# Designing a minibinder against a Chloroflexota copper chaperone

The target is a copper chaperone from Chloroflexota.

Target sequence: MQKTFTIPTISCNHCLMSIKRELKFVDGVDYIDGHVEAKTVLVSYTSDAALDQARAALAEAGYAPTN

Starting binder: SEAGDEALLAIVESIIDFYSPIMEDLMKQIAAAAGEESMADAGLLARRMLETGDSSPEGIEAARQFFIVRGILSPLKRLHREIRERLRAYRAQQ

Predicted structure:
């Protein structure tokens, strides 16, 4: 299952690397790709619970998705 | 204790960091074996490869290793979350 997060606080490639590292520690979620100018991150996920955990982890790190 | 959980967190993160690039490489191998450019469906593709046997020997082995490594990482990521939650609770009591 795939999700595209829109993350308004992405401003550079360092933001994407930070997001990738945060998601490394979320069970059932994998970072696939990111786009600085679009402010988006593509992930795969295994359950709605995993996606909720990813959303929470990103928010705590300062990268709260709008969706 | 807070100090004990901080030390345990560092150990768990180190082990997860060791396996993370291995998992990424397996996902790339699985996607490549399935003719996909994206790793997004690697788990589904790996399951299909093992259930059908419809892939190269290299693809079948990558799929097998994927589930072995997932079996290692999944409980460690759950433990990581539990430790993070305990640390958050300790700090909130300050």
């Amino acid at each position: 299952m795939q999700k595209t997060f829109t993350i308004p606080t992405i401003s550079c490639n360092h933001c994407l690397m930070s997001i990738k590292r945060e998601l490394k520690f979320v069970d059932g979620v994998d970072y696939i790709d990111g786009h600085v100018e679009a402010k988006t991150v593509l992930v795969s996920y295994t359950s709605d619970a995993a996606l909720d955990q990813a959303r929470a982890a990103l928010a705590e790190a300062g990268y709260a998705p709008t969706n | 204790s807070e100090a004990g959980d901080e030390a345990l967190l560092a150990i768990v993160e180190s082990i997860i960091d060791f396996y993370s690039p291995i998992m990424e490489d397996l996902m790339k191998q699985i996607a490549a074996a399935a003719g996909e450019e994206s790793m997004a469906d690697a788990g589904l593709l790996a399951r299909r490869m093992l259930e059908t046997g419809d892939s190269s020997p290299e693809g079948i082995e990558a799929a097998r290793q994927f589930f072995i490594v997932r079996g290692i990482l999944s409980p460690l990521k759950r433990l990581h979350r539990e430790i993070r939650e305990r640390l958050r609770a300790y700090r909130a009591q300050q």

All structures and effects on binding described here are computed by a prediction model, and none is measured in a laboratory.

## Polar contacts of helices 1 and 3

The first design, M27→K + K77→H + R88→N, gives a large predicted loss against the starting binder, which remains the reference, the best design so far. In the reference, binder M27 rests on target D30, and binder R88 forms a salt bridge with target E60. Binder K77 hydrogen-bonds to the target's K24 backbone and lies against its F25 and D27. The model cannot place the edited binder with confidence, and the loss cannot be assigned to any one edit.

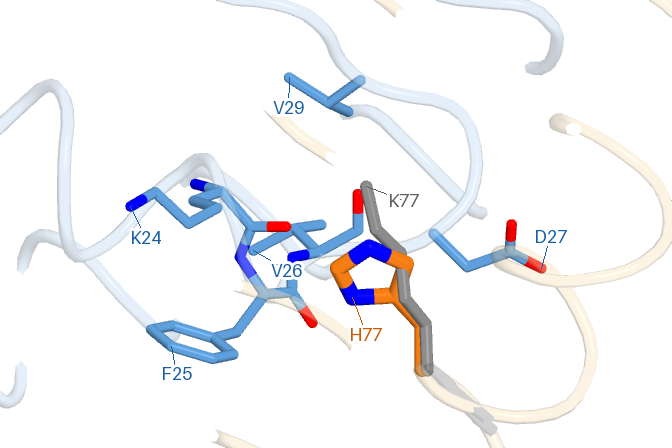
K77→H is overlaid on the earlier pose near target K24, F25 and D27, with the old side chain gray, the new one orange and target residues blue. The close-ups each come from a single predicted structure, whose polar contacts are dashed; a bond that most other predictions lack is treated as absent in the text.

R88→Y is predicted to destabilize the complex severely. Tyrosine lacks the positive charge with which this helix 3 arginine pairs with target E60. No reliable pose emerges, and the missing salt bridge is a plausible cause.

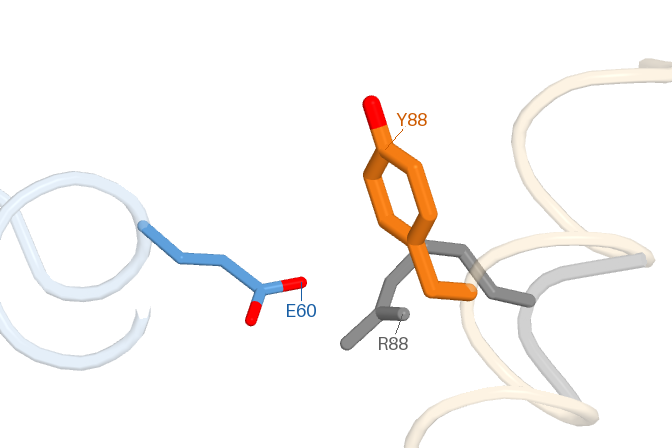
R88→Y is superimposed on the earlier pose beside target E60.

With D17→E, predicted binding is sharply reduced. Binder D17, on helix 1, forms salt bridges with target R21 and K24. Glutamate keeps the charge but adds a methylene group, and the binder's placement becomes uncertain. The exact reach of the carboxylate seems to matter.

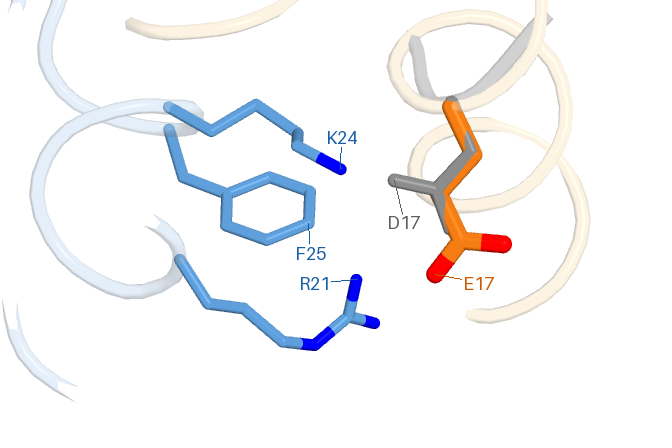
D17→E is laid onto the earlier pose with target R21, K24 and F25.

S74→T makes the design much less likely to bind, by the model. The serine, on helix 3, hydrogen-bonds to target D27. Threonine also has a hydroxyl, yet the model finds no convincing arrangement. Its extra methyl group may crowd the site or turn the hydroxyl away.

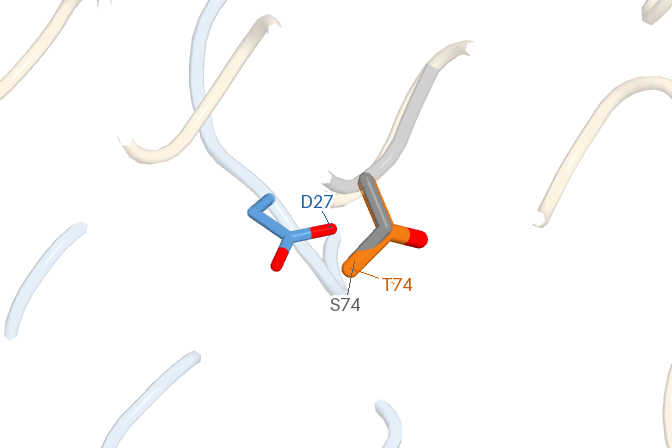
S74→T is shown on the earlier pose next to target D27.

## The binder's loop and helix 3

D41→N brings a large predicted loss. This loop aspartate only grazes target Q2, and replacing it with a neutral residue of similar shape leaves the pose unresolved. So faint a contact does not explain the result.

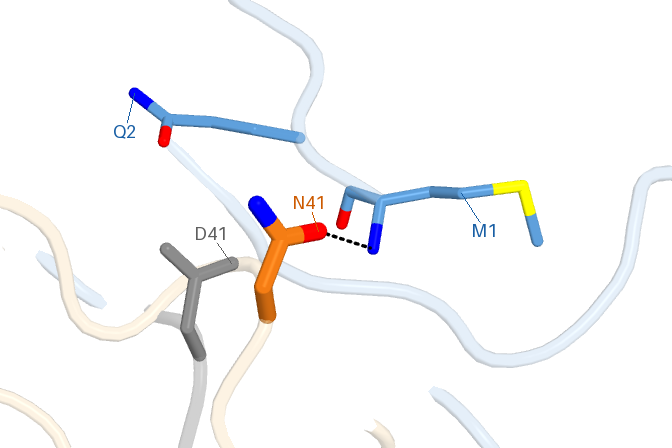
D41→N is shown near target M1 and Q2.

For R78→F, predicted binding is greatly reduced. Binder R78, on helix 3, forms a salt bridge with target D27. An aromatic ring offers that carboxylate neither a positive charge nor a conventional hydrogen bond, which may be why the model no longer settles on a pose.

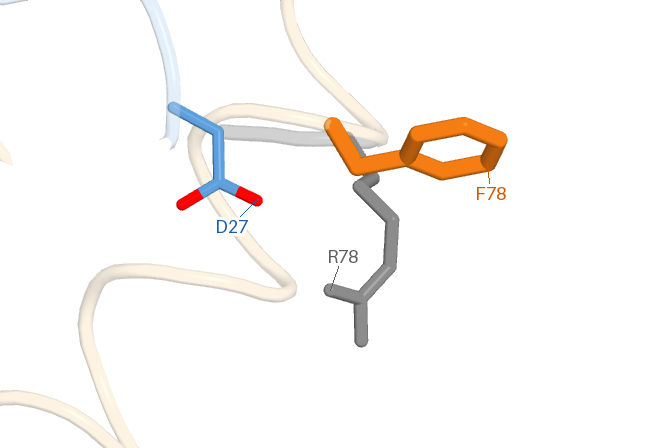
R78→F is overlaid on the earlier pose beside target D27.

M39→A brings a large predicted gain and becomes the reference. Methionine and alanine both merely brush target I32 from the binder's loop, while elsewhere binder R78 now packs against target D27 in addition to its salt bridge. The smaller side chain may let the binder seat better, although the local contacts do not show how.

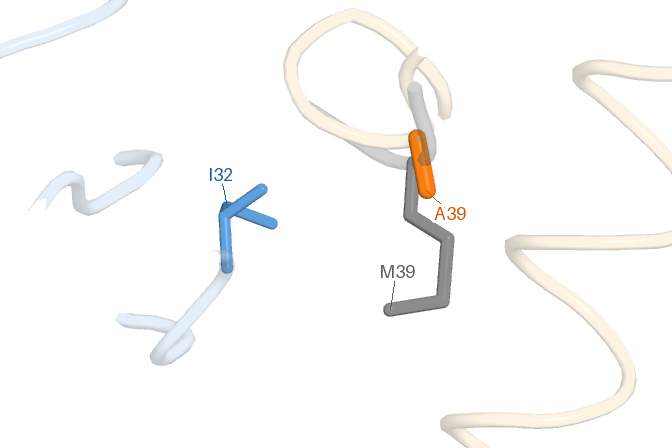
M39→A is shown near target I32.

H80→V leaves the design much less likely to bind, by the model. The histidine, on helix 3, lies against target F25, whereas the valine variant has no dependable pose. Valine is hydrophobic, but it is probably too short to replace the histidine ring, and its branching is less favorable in a helix.

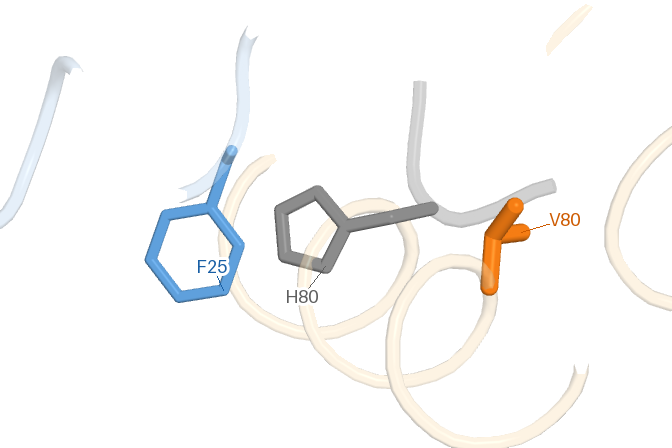
H80→V is shown beside target F25.

R70→Q is predicted to stabilize the complex, and it joins M39→A in the reference. The arginine, on helix 3, only skims target T46, and the glutamine makes no persistent contact with the target. The contacts leave this gain unexplained, though they suggest that the arginine is dispensable.

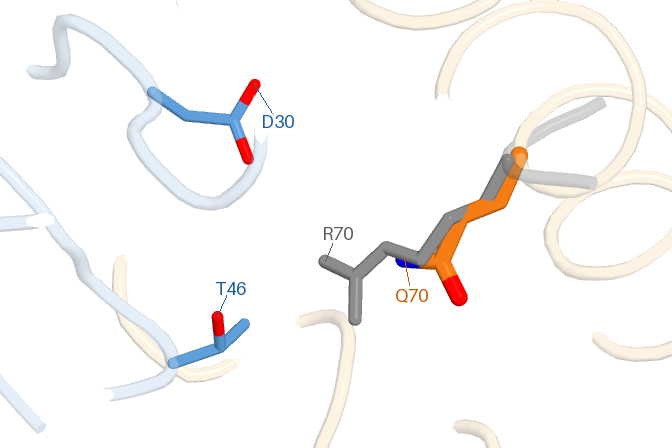
R70→Q is shown with target D30 and T46.

## Around the target's K24, F25 and D27

I16→K causes a large predicted loss. From helix 1, the isoleucine packs against target K24 and F25. Lysine replaces a compact, branched hydrocarbon with a flexible chain and brings a positive charge near target K24. The pose becomes uncertain, perhaps through poorer packing, with charge repulsion as a possible added cost.

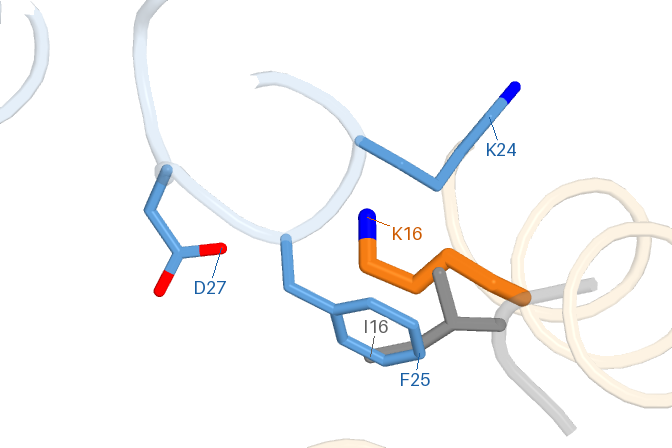
I16→K is shown with target K24, F25 and D27.

S20→D is predicted to destabilize the complex greatly. The small helix 1 serine sits against target K24. An aspartate might seem a natural partner for that lysine, but the model cannot dock the variant reliably. There may be little room for a carboxylate, particularly one so close to the binder's own acidic D17 and E24.

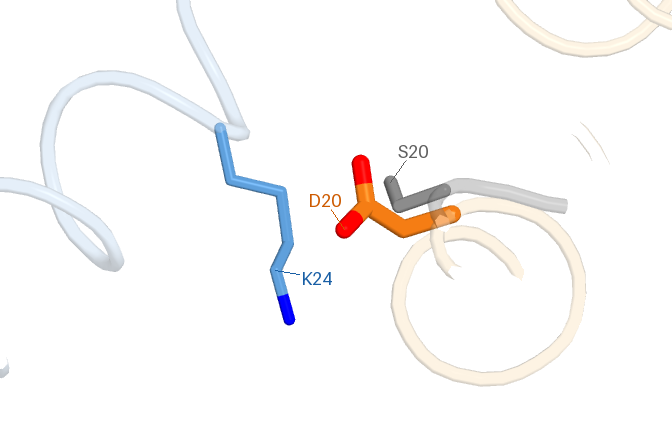
S20→D is shown next to target K24.

With I16→L + R81→K + R84→K, predicted binding is heavily reduced. In the reference, binder I16 contacts target K24 and F25, binder R81 leans on target Q53, and binder R84 forms a salt bridge with target E60. Every edit keeps its residue's chemical class, yet no clear pose survives. Shape and reach may matter, but this design cannot show at which position.

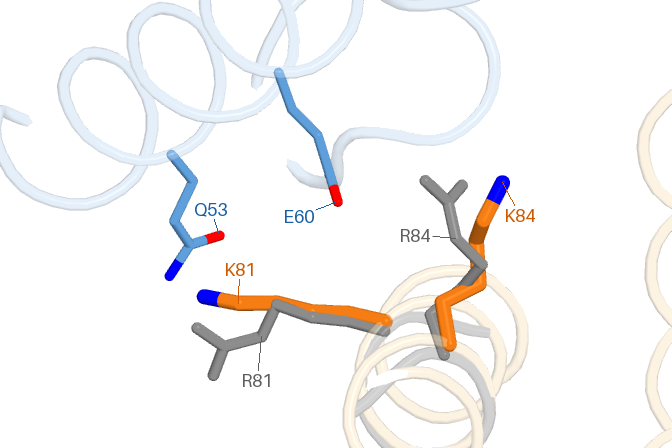
R81→K and R84→K are superimposed on the earlier pose with target Q53 and E60.

I16→K + K77→V + H80→V gives a large predicted loss. All the replaced residues touch target F25. Binder K77 also lies along target V26 and D27 and donates a hydrogen bond to the target's K24 backbone, which a valine side chain cannot do. The variant has no trustworthy pose. Since I16→K and H80→V each give a large loss alone, the effect of K77→V remains unknown.

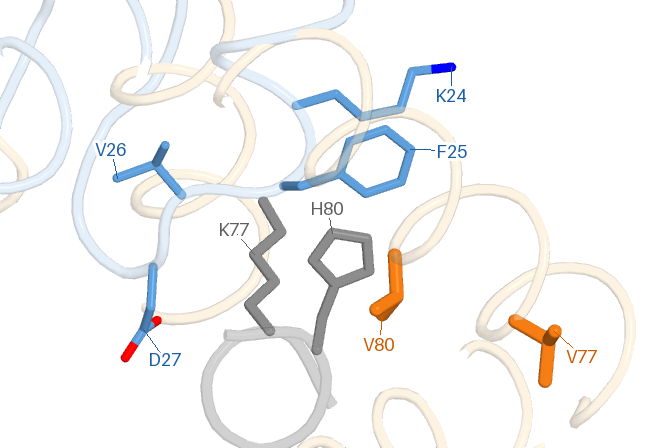
K77→V and H80→V are laid onto the earlier pose beside target K24, F25, V26 and D27.

R78→L is much less likely to bind than the reference, by the model. The arginine both packs against target D27 and pairs with its charge. Leucine could supply only packing, and the binder's position is again undetermined. Together with R78→F, this suggests that a hydrophobic side chain cannot substitute for the salt bridge.

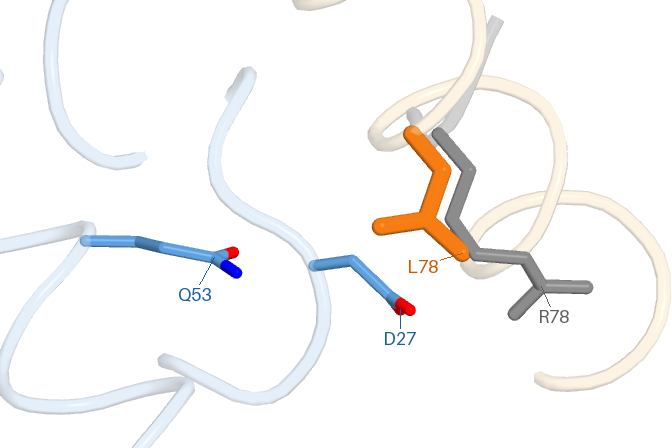
R78→L is overlaid on the earlier pose with target D27 and Q53.

S20→V + D41→Q + S74→A is predicted to destabilize the complex substantially. Here the model does yield a pose, in which binder V20 rests on target K24 as the serine does. In the reference, binder D41 by now hydrogen-bonds to target Q2, and binder S74 to target D27, whereas Q41 and A74 hardly touch those partners. The lost hydrogen bonds are a reasonable explanation, although the edits are not separated.

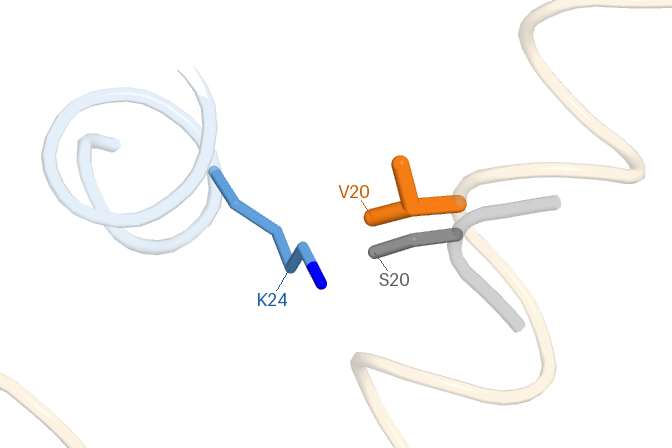
S20→V is shown beside target K24.

## Helix 1 and its surroundings

M23→N + Q29→R + L44→P produces a predicted gain, and all three edits enter the reference. Binder M23, on helix 1, has no lasting target contact, but N23 hydrogen-bonds to target D30, a good match of amide donor and carboxylate acceptor. Binder positions 29, on helix 1, and 44, on helix 2, make no stable target contact before or after. Elsewhere, the backbone of binder A40 gains a hydrogen bond to target S44, and binder R81 regains one to target Q53. These bonds may account for the gain, but no edit can be credited alone.

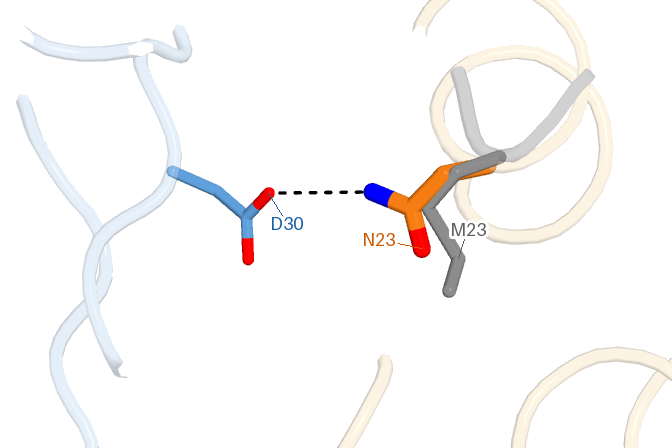
M23→N is shown next to target D30.

With I16→M, predicted binding is strongly reduced. Methionine is hydrophobic, like the isoleucine that packs against target K24 and F25, but it is unbranched and more flexible, and the model loses confidence in the pose. As with lysine, the likely problem is the loss of isoleucine's compact shape.

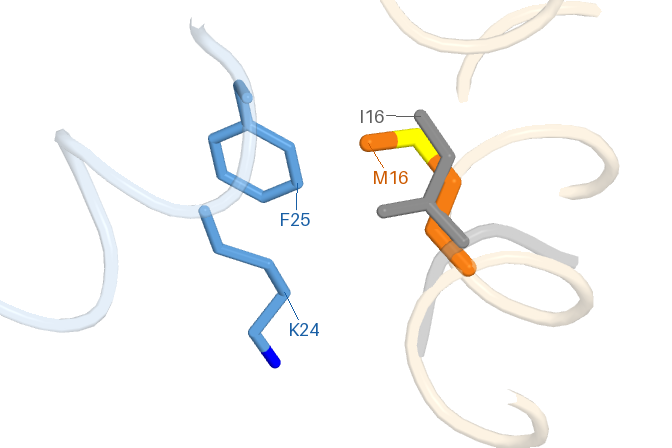
I16→M is shown with target K24 and F25.

## The whole interface

The best design carries M23→N + Q29→R + M39→A + L44→P + R70→Q. It shows a large predicted gain over the starting binder, and its interface is modelled with confidence.

Final binder: SEAGDEALLAIVESIIDFYSPINEDLMKRIAAAAGEESAADAGPLARRMLETGDSSPEGIEAARQFFIVQGILSPLKRLHREIRERLRAYRAQQ

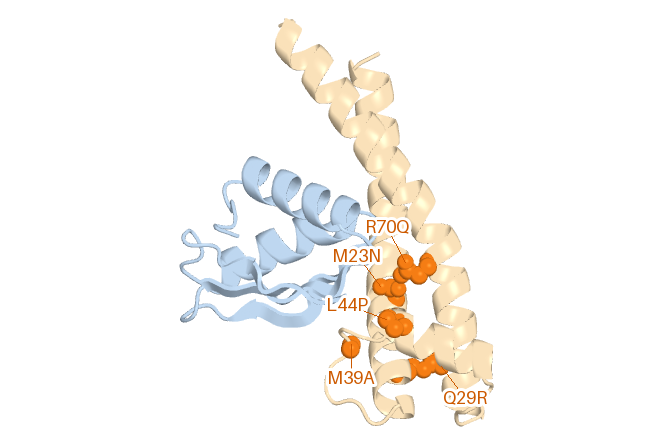
In the final complex, the target is pale blue, the binder pale orange, and side chains that differ from the start are orange spheres.

The predictions favor close packing around target K24 and F25. The binder supplies a branched hydrophobe at I16, a small neutral side chain at S20, a ring at H80, and the long K77, which also reaches the target's backbone.

Around this patch, they favor complementary charges. Binder E13, D17 and E24 meet the target's basic K20, R21 and K24, with the shorter aspartate preferred at 17. Binder R78 pairs with target D27, supported by the hydroxyl of binder S74, while binder R84 and R88 pair with target E60. Hydrogen bonds from binder N23, A40, D41 and R81 to target D30, S44, Q2 and Q53, respectively, complete the interface.

The predictions disfavor replacing R78 or R88 with uncharged, bulky residues, placing a charge at binder position 16 or 20, and even mild substitutions such as D17→E, D41→N, S74→T and I16→M. They favor keeping the established contacts and editing positions that have little initial contact with the target, as with alanine at binder position 39 and glutamine at 70.